Mutating an antibody Fv against a Bdellovibrionales TUDOR domain protein

Target sequence: MKPFKVHDKVQWQWLGRAIVGTVEEVYLESVTRIIKGKSITRHGSPEKPAYLVKSEAGNEALKLHTELQPHKKSKSPFKIFSDE

Starting antibody Fv: VH: QVQLVQSGAEVKKPGSSVKVSCKASGYRFTRYQMHWVRQAPGQGLEWMGWILPGLDMTQYNEKFKGRVTITADKSTSTAYMELSSLRSEDTAVYYCARRNLIFDYWGQGTTVTVSS VL: DIQMTQSPSSLSASVGDRVTITCKASQNINLQLAWYQQKPGKAPKSLISSASTLQSGVPSRFSGSGSGTDFTLTISSLQPEDFATYFCQQYYSTPLTFGQGTKVEIK

Computed backbone of the complex, before any changes:
């Protein structure tokens, strides 16, 4: 599985919705970030990296590689939502 | 104990290049971003870019894009920063720093002086 | 790019004083703010992450507060080893940017 790079367009699920955004950071170790006042931890590794992602609305999330999909300008089976 | 040991001071002429090394020990070198930050005399800190050695992934400050190249040798746990087309305003102390959320460990700094 | 503006640029204080340094970001950076201490001829040393989280080994007299655009570093009772230059740094987005520094000098 090829890791995402910084600036890659990706999508993920949030509250049952597909959210589009970009990769901001890549982690190959455990990472903890305070996001919206909550401590969020993801256990990144070379086999399953963790990522800081930012939605089009500017909201941040920490996701593992398995929680992200590439976002392409083709027909998508998922509805794309704003997370504002 | 995490330790970052940088190469020694350099005196360079305008138009030349400099390559600064940063040898890491005490942690898994390939797992963390290594950043380069410089500090001109009497000035603040300026971020130059980073490498994630495990993925050979880099990002550069646009200010330096085209003049800076950041590389790593995984077999020696050593990161390198090369700055080309040197100018007098490139005179600074150059630091490597490990990123673990923030810059939690720094090299001792390498003074680069650009003068004719 | 996100500009980080520190104030004051310098201050004079006595051992035991309460010292407050402010840092303002040109746009919302949430809690993605670090503080560093730098002594002459030395590399910076991390003090605080996420605006208020003290790094391991940092004395409890250091504290940080703020969110969004306005942040504060406080030294509750200044000690002789605290005379140094202090930098804030945002890590919300690249390019990563630092404040210009605040020099804390002995009065």
């Amino acid at each position: 599985m090829k890791p995402f790079k910084v600036h890659d367009k990706v999508q993920w699920q949030w509250l049952g919705r597909a959210i589009v955004g970009t990769v901001e950071e890549v982690y190959l170790e455990s990472v903890t970030r305070i996001i919206k006042g909550k401590s969020i931890t993801r256990h990144g590794s070379p086999e399953k990296p963790a990522y800081l992602v930012k939605s089009e609305a500017g909201n941040e999330a920490l996701k593992l590689h398995t929680e992200l999909q590439p976002h392409k300008k083709s027909k998508s089976p998922f509805k794309i939502f704003s997370d504002e | 104990q995490v330790q970052l040991v940088q190469s020694g001071a350099e005196v360079k002429k305008p138009g030349s290049s400099v390559k600064v090394s940063c040898k890491a020990s005490g942690y898994r070198f390939t797992r963390y971003q290594m950043h380069w930050v410089r500090q001109a005399p009497g000035q603040g800190l300026e971020w130059m870019g980073w490498i994630l050695p495990g993925l050979d992934m880099t990002q550069y400050n646009e200010k330096f894009k085209g003049r800076v190249t950041i590389t790593a040798d995984k077999s020696t746990s050593t990161a390198y920063m090369e700055l080309s087309s040197l100018r007098s305003e490139d005179t600074a102390v150059y630091y490597c720093a490990r990123r673990n959320l923030i810059f939690d460990y720094w090299g001792q700094g390498t003074t680069v002086t650009v003068s004719s | 790019d996100i500009q980080m503006t520190q104030s004051p640029s310098s201050l004079s204080a006595s051992v035991g004083d309460r010292v407050t340094i402010t840092c303002k970001a040109s746009q919302n950076i949430n809690l993605q703010l670090a503080w560093y201490q730098q002594k002459p001829g030395k590399a910076p040393k991390s003090l605080i992450s996420s605006a208020s989280t003290l790094q391991s080994g940092v004395p409890s007299r250091f504290s940080g507060s703020g969110s969004g655009t306005d942040f504060t570093l406080t030294i509750s009772s200044l000690q002789p080893e605290d005379f140094a230059t202090y930098f804030c740094q945002q890590y919300y987005s690249t390019p990563l940017t630092f404040g210009q520094g605040t020099k804390v000098e002995i009065k």

The target is the hypervirulence associated protein TUDOR domain-containing protein from Bdellovibrionales, and the sequence may be one domain of it. Antibody residues are marked HC for the heavy chain or LC for the light chain, while unmarked residues belong to the target. Numbering is sequential along each chain shown.

The site centres on the stretch from Glu25 to Ile34, much of it in strands, where charged and nonpolar side chains are interspersed. In the starting design, CDR-H1 lies against Leu28, Glu29 and Pro46, while CDR-H2 covers Val26, Leu28 and residues near the target's N terminus. CDR-H3 reaches Glu25 and Arg33, and the light chain meets Arg33, Ile34, Lys54, Gly58 and Glu60.

All structures and binding changes here are computed predictions, not laboratory measurements. Each mutant is built on and compared with the reference, meaning the best design so far, which at first is the starting Fv.

Is HC Met57→Gln a neutral change as far as binding goes? Yes, it is predicted to be neutral in this design. The methionine, in CDR-H2, rests against Lys5 and Val26. Glutamine keeps the Lys5 contact, gives up Val26 and uses its amide to hydrogen bond to the backbone of Phe4. Trading a nonpolar contact for a polar one appears to come out even, and the reference is unchanged.

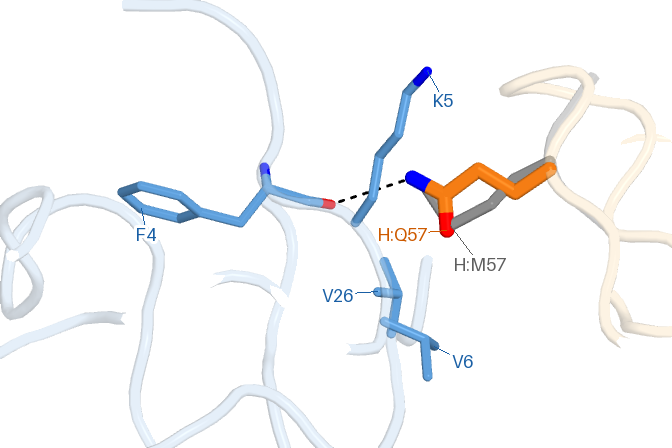
HC Met57→Gln, with the old side chain in gray, the new one in orange and target residues Phe4, Lys5, Val6 and Val26 in blue. Dashes in these pictures mark polar contacts in a single prediction; the text counts only contacts that most of the models share.

Before HC Arg99→Asn goes on an order sheet, should it be expected to hurt binding? Yes, predicted binding suffers greatly. This CDR-H3 arginine forms a salt bridge with Glu25, although it also lies near the positive charge of Arg33. The mutant cannot be placed reliably on the target, so its contacts are unknown. Asparagine is shorter and uncharged, which suggests that the salt bridge is worth much more than any relief from repulsion. HC Arg99 stays.

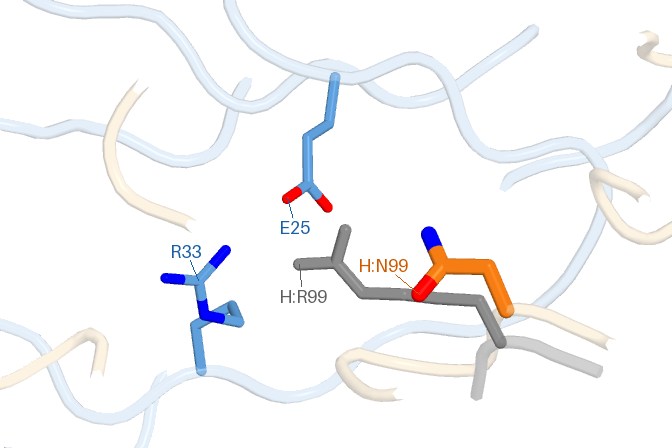
HC Arg99→Asn, shown with target residues Glu25 and Arg33.

How would binding shift if the antibody took on LC Tyr92→Val? It is predicted to weaken sharply. The tyrosine, in CDR-L3, lies against Lys54 and Glu60 and hydrogen bonds to the backbone of Gly58, while its own backbone bonds to Lys54. The valine mutant yields no trustworthy arrangement to compare, but a short, branched side chain plausibly cannot cover the surface that a ring does. The mutation is dropped.

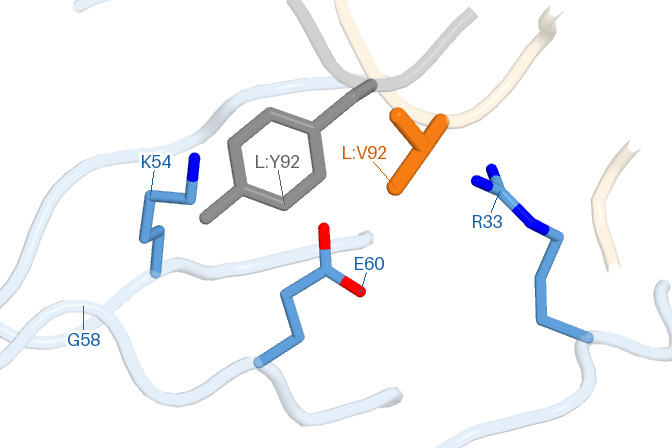
LC Tyr92→Val, shown with target residues Arg33, Lys54, Gly58 and Glu60.

Is HC Gly54→Tyr favourable or unfavourable for binding? Favourable, according to the prediction. With no side chain, the glycine in CDR-H2 only grazes Leu28, whereas tyrosine settles against both Leu28 and Pro46. Leucine and proline offer nonpolar surfaces that suit an aromatic ring, so the gain probably comes from covering more of this patch. The mutant becomes the reference.

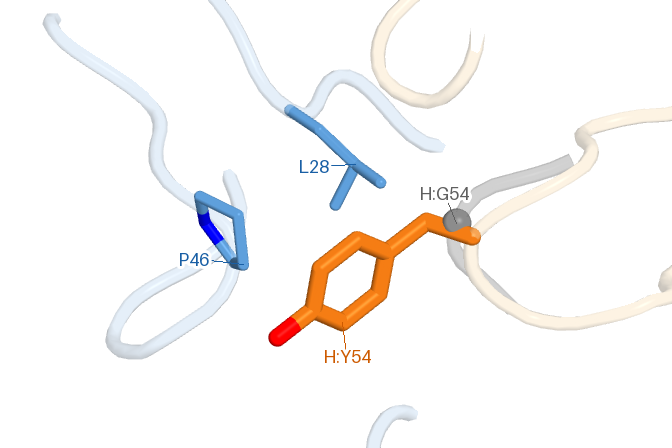
HC Gly54→Tyr, shown with target residues Leu28 and Pro46.

Is HC Asn100→His + LC Gln32→Ser neutral for binding? No, the pair is predicted to be beneficial. In CDR-H3, the asparagine has no lasting contact with the target, but histidine reaches Glu29 and Val31 and hydrogen bonds to the backbone of Ser30. In CDR-L1, the smaller serine hydrogen bonds to Arg33, as the glutamine does. The histidine's new contacts offer a possible explanation, but neither mutation is tested alone, so the credit belongs to the pair. Both are carried forward.

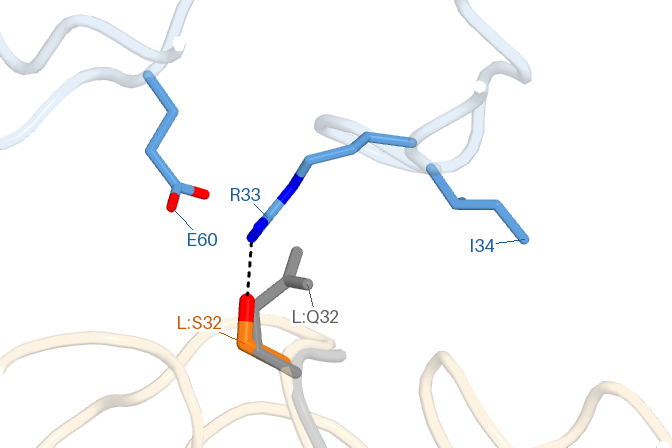
LC Gln32→Ser, shown with target residues Arg33, Ile34 and Glu60.

Would ordering LC Leu31→Asp mean a loss of binding? No, the computed effect is essentially neutral. The leucine in CDR-L1 leans on Ile34, a natural pairing of nonpolar side chains, while the shorter, charged aspartate makes only glancing contact with it. That this costs so little suggests the pairing is a minor part of the interface. The reference keeps its leucine.

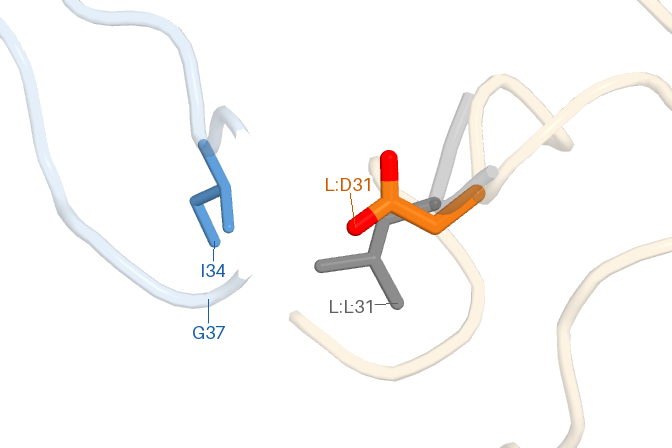
LC Leu31→Asp, shown with target residues Ile34 and Gly37.

How would binding shift if the current reference took on HC Met57→Gln? It is predicted to strengthen. Methionine contacts Lys5 and Val26, whereas glutamine now contacts Lys5 and Val6 and hydrogen bonds to the Val6 backbone. Nearby, HC Leu55 exchanges Leu28 for Lys5 and Val26, and HC Gln59 loses its hydrogen bond to His7.

The same mutation is neutral in the starting design, where its hydrogen bond goes to Phe4. The mutations adopted since then may let CDR-H2 sit differently, with HC Leu55 taking over the Val26 contact. A substitution's value can thus depend on its surroundings. HC Gln57 joins the reference.

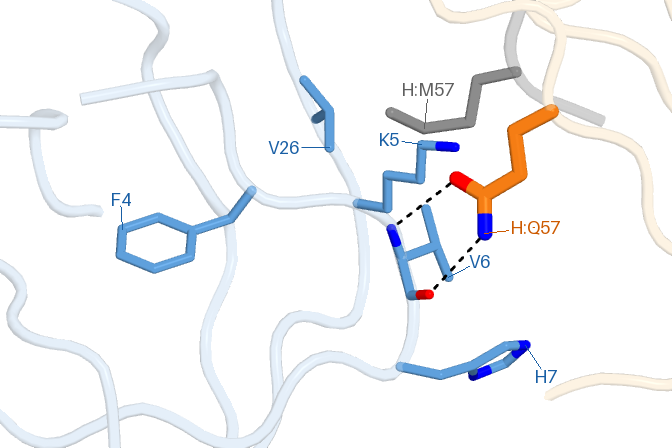
HC Met57→Gln, shown with target residues Phe4, Lys5, Val6, His7 and Val26.

Does HC Arg28→His count as favourable or unfavourable? Neither; it looks neutral in the prediction. In the reference, this CDR-H1 arginine forms a salt bridge with Glu29, which histidine scarcely reaches. HC Arg31 also pairs with Glu29, so a further positive charge there may be dispensable. The mutation is not kept.

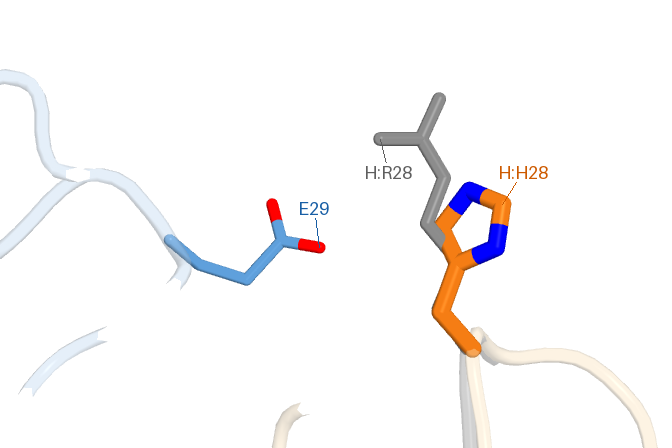
HC Arg28→His, shown with target residue Glu29.

Is HC Arg31→Ser a neutral change for binding? No, it is predicted to be detrimental. This CDR-H1 arginine stretches along Leu28, Glu29 and Pro46 and forms a salt bridge with Glu29. Serine still touches Leu28 and Glu29, but it misses Pro46 and offers a hydrogen bond in place of the charge pair. Elsewhere, LC Asn30 loses a hydrogen bond to Glu60. Arginine's length and charge probably both help here, and it is retained.

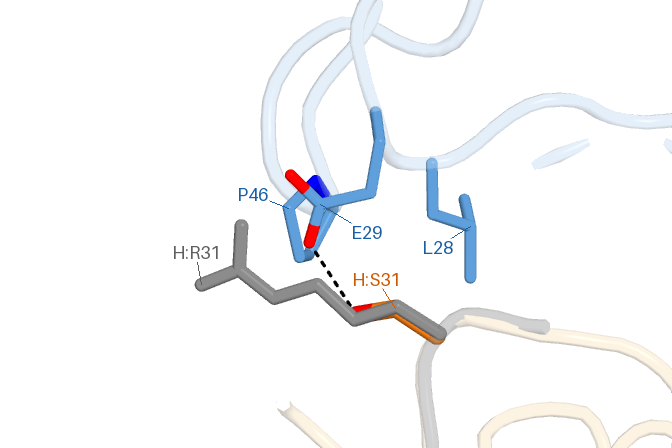
HC Arg31→Ser, shown with target residues Leu28, Glu29 and Pro46.

Before HC Leu55→Val + LC Tyr92→Leu is ordered, is any harm to binding expected? Yes, modelled binding suffers. In CDR-H2, valine keeps the leucine's contacts with Pro3 and Lys5 but falls short of Val26. In CDR-L3, leucine only brushes Lys54 and Glu60, losing the tyrosine's close contact and backbone hydrogen bond with Lys54. HC Tyr54 picks up Pro3, while LC Asn30 loses its bond to Glu60. The result fits the earlier suggestion that LC position 92 suits a ring, but either mutation could be responsible. Neither is kept.

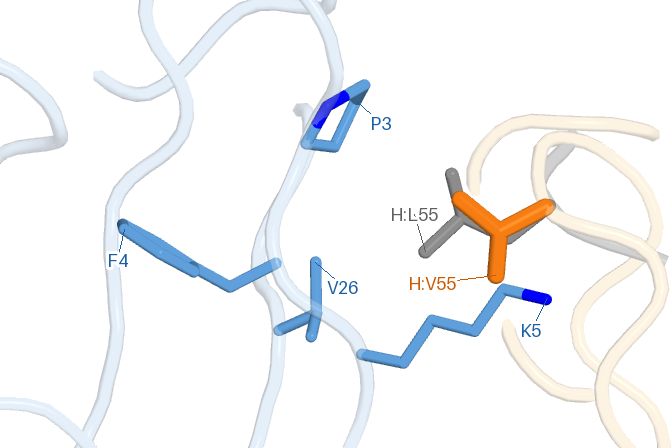
HC Leu55→Val, shown with target residues Pro3, Phe4, Lys5 and Val26.

What would happen to binding with HC Tyr32→Phe? It is predicted to stay about the same. Both rings sit against Glu29 from CDR-H1, and they differ only by tyrosine's hydroxyl group. The contact therefore seems to rely on the ring, with the hydroxyl adding little. The reference stays as it is.

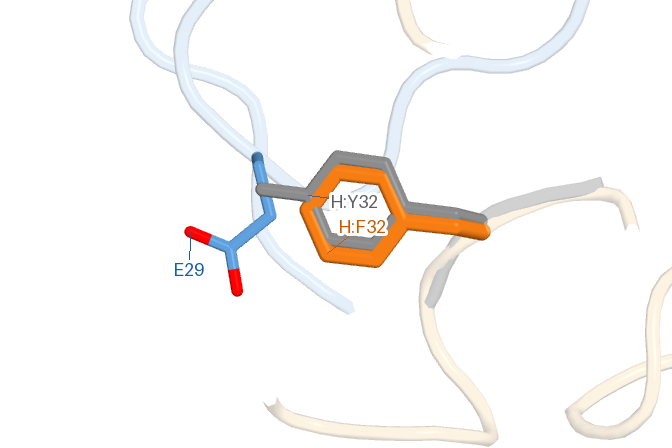
HC Tyr32→Phe, shown with target residue Glu29.

Is HC Leu101→Pro favourable or unfavourable for binding? The prediction is favourable. The leucine in CDR-H3 contacts Arg33, and proline keeps that partner while adding Tyr27. Next door, HC His100 gains Tyr27 and regains Glu29, and LC Tyr91 recovers the Arg33 contact seen in the starting design. Proline restricts the backbone and often sits well against aromatic rings, so it may hold the loop in a shape that also helps its neighbours. This mutant becomes the reference.

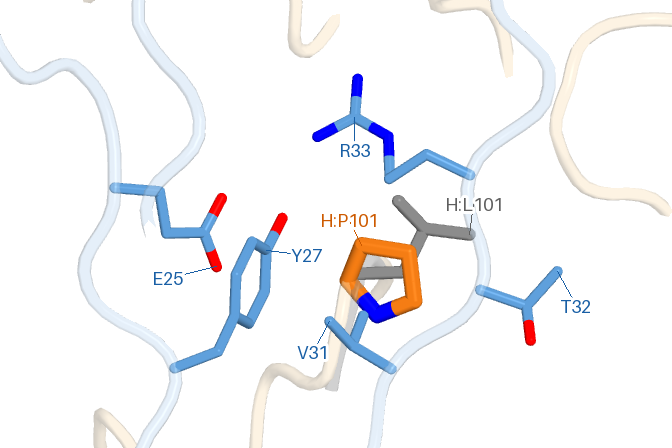
HC Leu101→Pro, shown with target residues Glu25, Tyr27, Val31, Thr32 and Arg33.

As far as binding goes, is HC Ile102→Thr neutral? Yes, the computed outcome is about the same. Although the position is in CDR-H3, neither side chain keeps up any contact with the target. That probably explains why a smaller, more polar residue makes so little difference. The isoleucine remains.

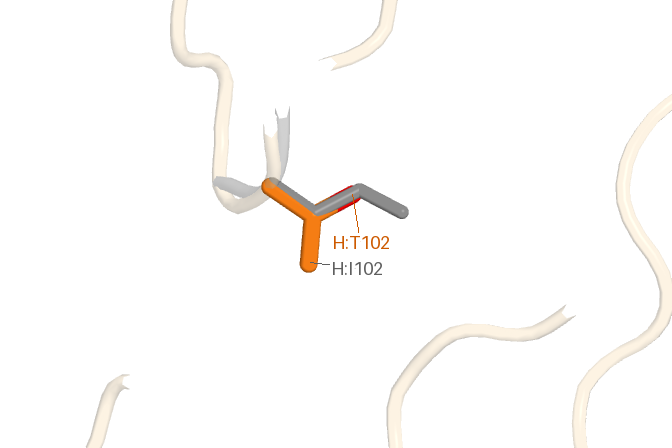
HC Ile102→Thr, with no target residue near enough to be drawn.

If LC Tyr91→Phe went on the order sheet, would it hurt binding? No, it is expected to be essentially neutral. Tyrosine and phenylalanine both lie against Arg33 from CDR-L3. Aromatic rings generally make good partners for arginine's flat, charged end, and the hydroxyl appears unnecessary here. With no gain, the mutation is left out.

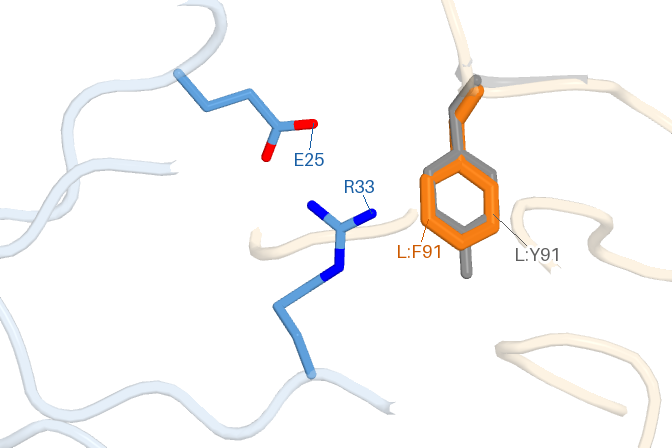
LC Tyr91→Phe, shown with target residues Glu25 and Arg33.

How would binding respond to LC Leu31→Gly? The prediction shows little shift. Glycine removes the side chain that rests on Ile34 and leaves the position without a lasting target contact. Together with the aspartate mutant, this suggests that a visible nonpolar contact can contribute very little. The reference again keeps its leucine.

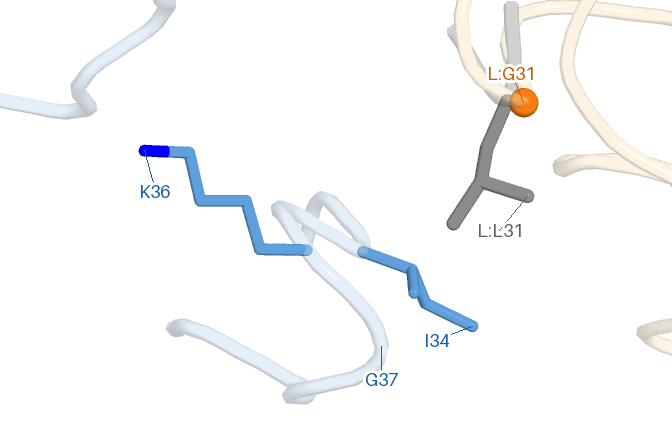
LC Leu31→Gly, shown with target residues Ile34, Lys36 and Gly37.

Would LC Ser32→Arg be favourable or unfavourable? Unfavourable, as modelled. The serine in CDR-L1 hydrogen bonds to Arg33. Arginine gains a salt bridge with Glu60 and a hydrogen bond to the Ile34 backbone, but it presses against Arg33 and brings like charges together. Meanwhile, LC Asn30 loses its bond to Glu60, LC Tyr91 its contact with Arg33, and LC Tyr92 its bond to the Gly58 backbone. Repulsion and crowding seem to outweigh the new interactions, and serine stays.

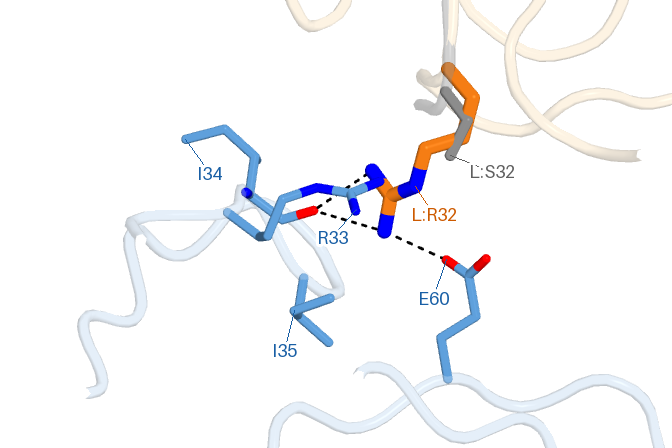
LC Ser32→Arg, shown with target residues Arg33, Ile34, Ile35 and Glu60.

Is LC Tyr92→His a neutral change for binding? Yes, it is predicted to be neutral. Histidine hydrogen bonds to Lys54 but lacks the tyrosine's close fit against Lys54 and Glu60 and its bond to the Gly58 backbone. The contacts do not explain why those losses are tolerated. Set beside the valine and leucine mutants, the result hints that a flat ring capable of hydrogen bonding is enough. The reference keeps tyrosine.

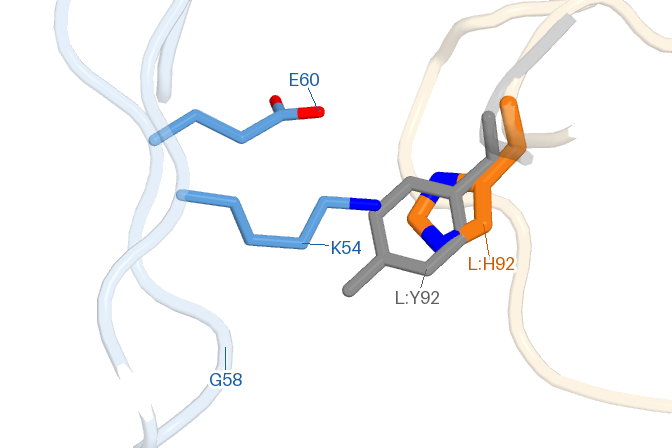
LC Tyr92→His, shown with target residues Lys54, Gly58 and Glu60.

The best design overall carries HC Gly54→Tyr + HC Met57→Gln + HC Asn100→His + HC Leu101→Pro + LC Gln32→Ser. Its predicted binding is far better than that of the starting Fv, and its interface is modelled with confidence, although whether it really binds is unknown.

Final antibody Fv: VH: QVQLVQSGAEVKKPGSSVKVSCKASGYRFTRYQMHWVRQAPGQGLEWMGWILPYLDQTQYNEKFKGRVTITADKSTSTAYMELSSLRSEDTAVYYCARRHPIFDYWGQGTTVTVSS VL: DIQMTQSPSSLSASVGDRVTITCKASQNINLSLAWYQQKPGKAPKSLISSASTLQSGVPSRFSGSGSGTDFTLTISSLQPEDFATYFCQQYYSTPLTFGQGTKVEIK

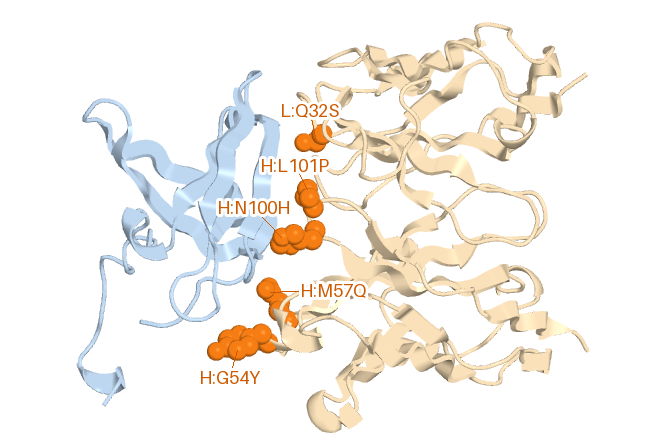
The whole final complex, with the target in pale blue, the antibody in pale orange and the side chains that differ from the start as orange spheres.

Against this target, the predictions favour long, positive side chains facing its glutamates: HC Arg99 at Glu25 and HC Arg31 at Glu29. They also favour an aromatic ring at HC 54 over Leu28 and Pro46, proline at HC 101 against Tyr27 and Arg33, and tyrosine or histidine at LC 92 beside Lys54. Histidine at HC 100 and serine at LC 32 are favoured as a pair. With that pair and HC Tyr54 present, so is glutamine at HC 57, which bonds to the Val6 backbone.

HC 28, HC 102 and LC 31 tolerate the replacements tried, and phenylalanine serves about as well as tyrosine at HC 32 and LC 91. The predictions argue against short, uncharged residues at HC 99 or HC 31, valine at LC 92, leucine there combined with valine at HC 55, and a bulky positive side chain at LC 32 next to the target's Arg33.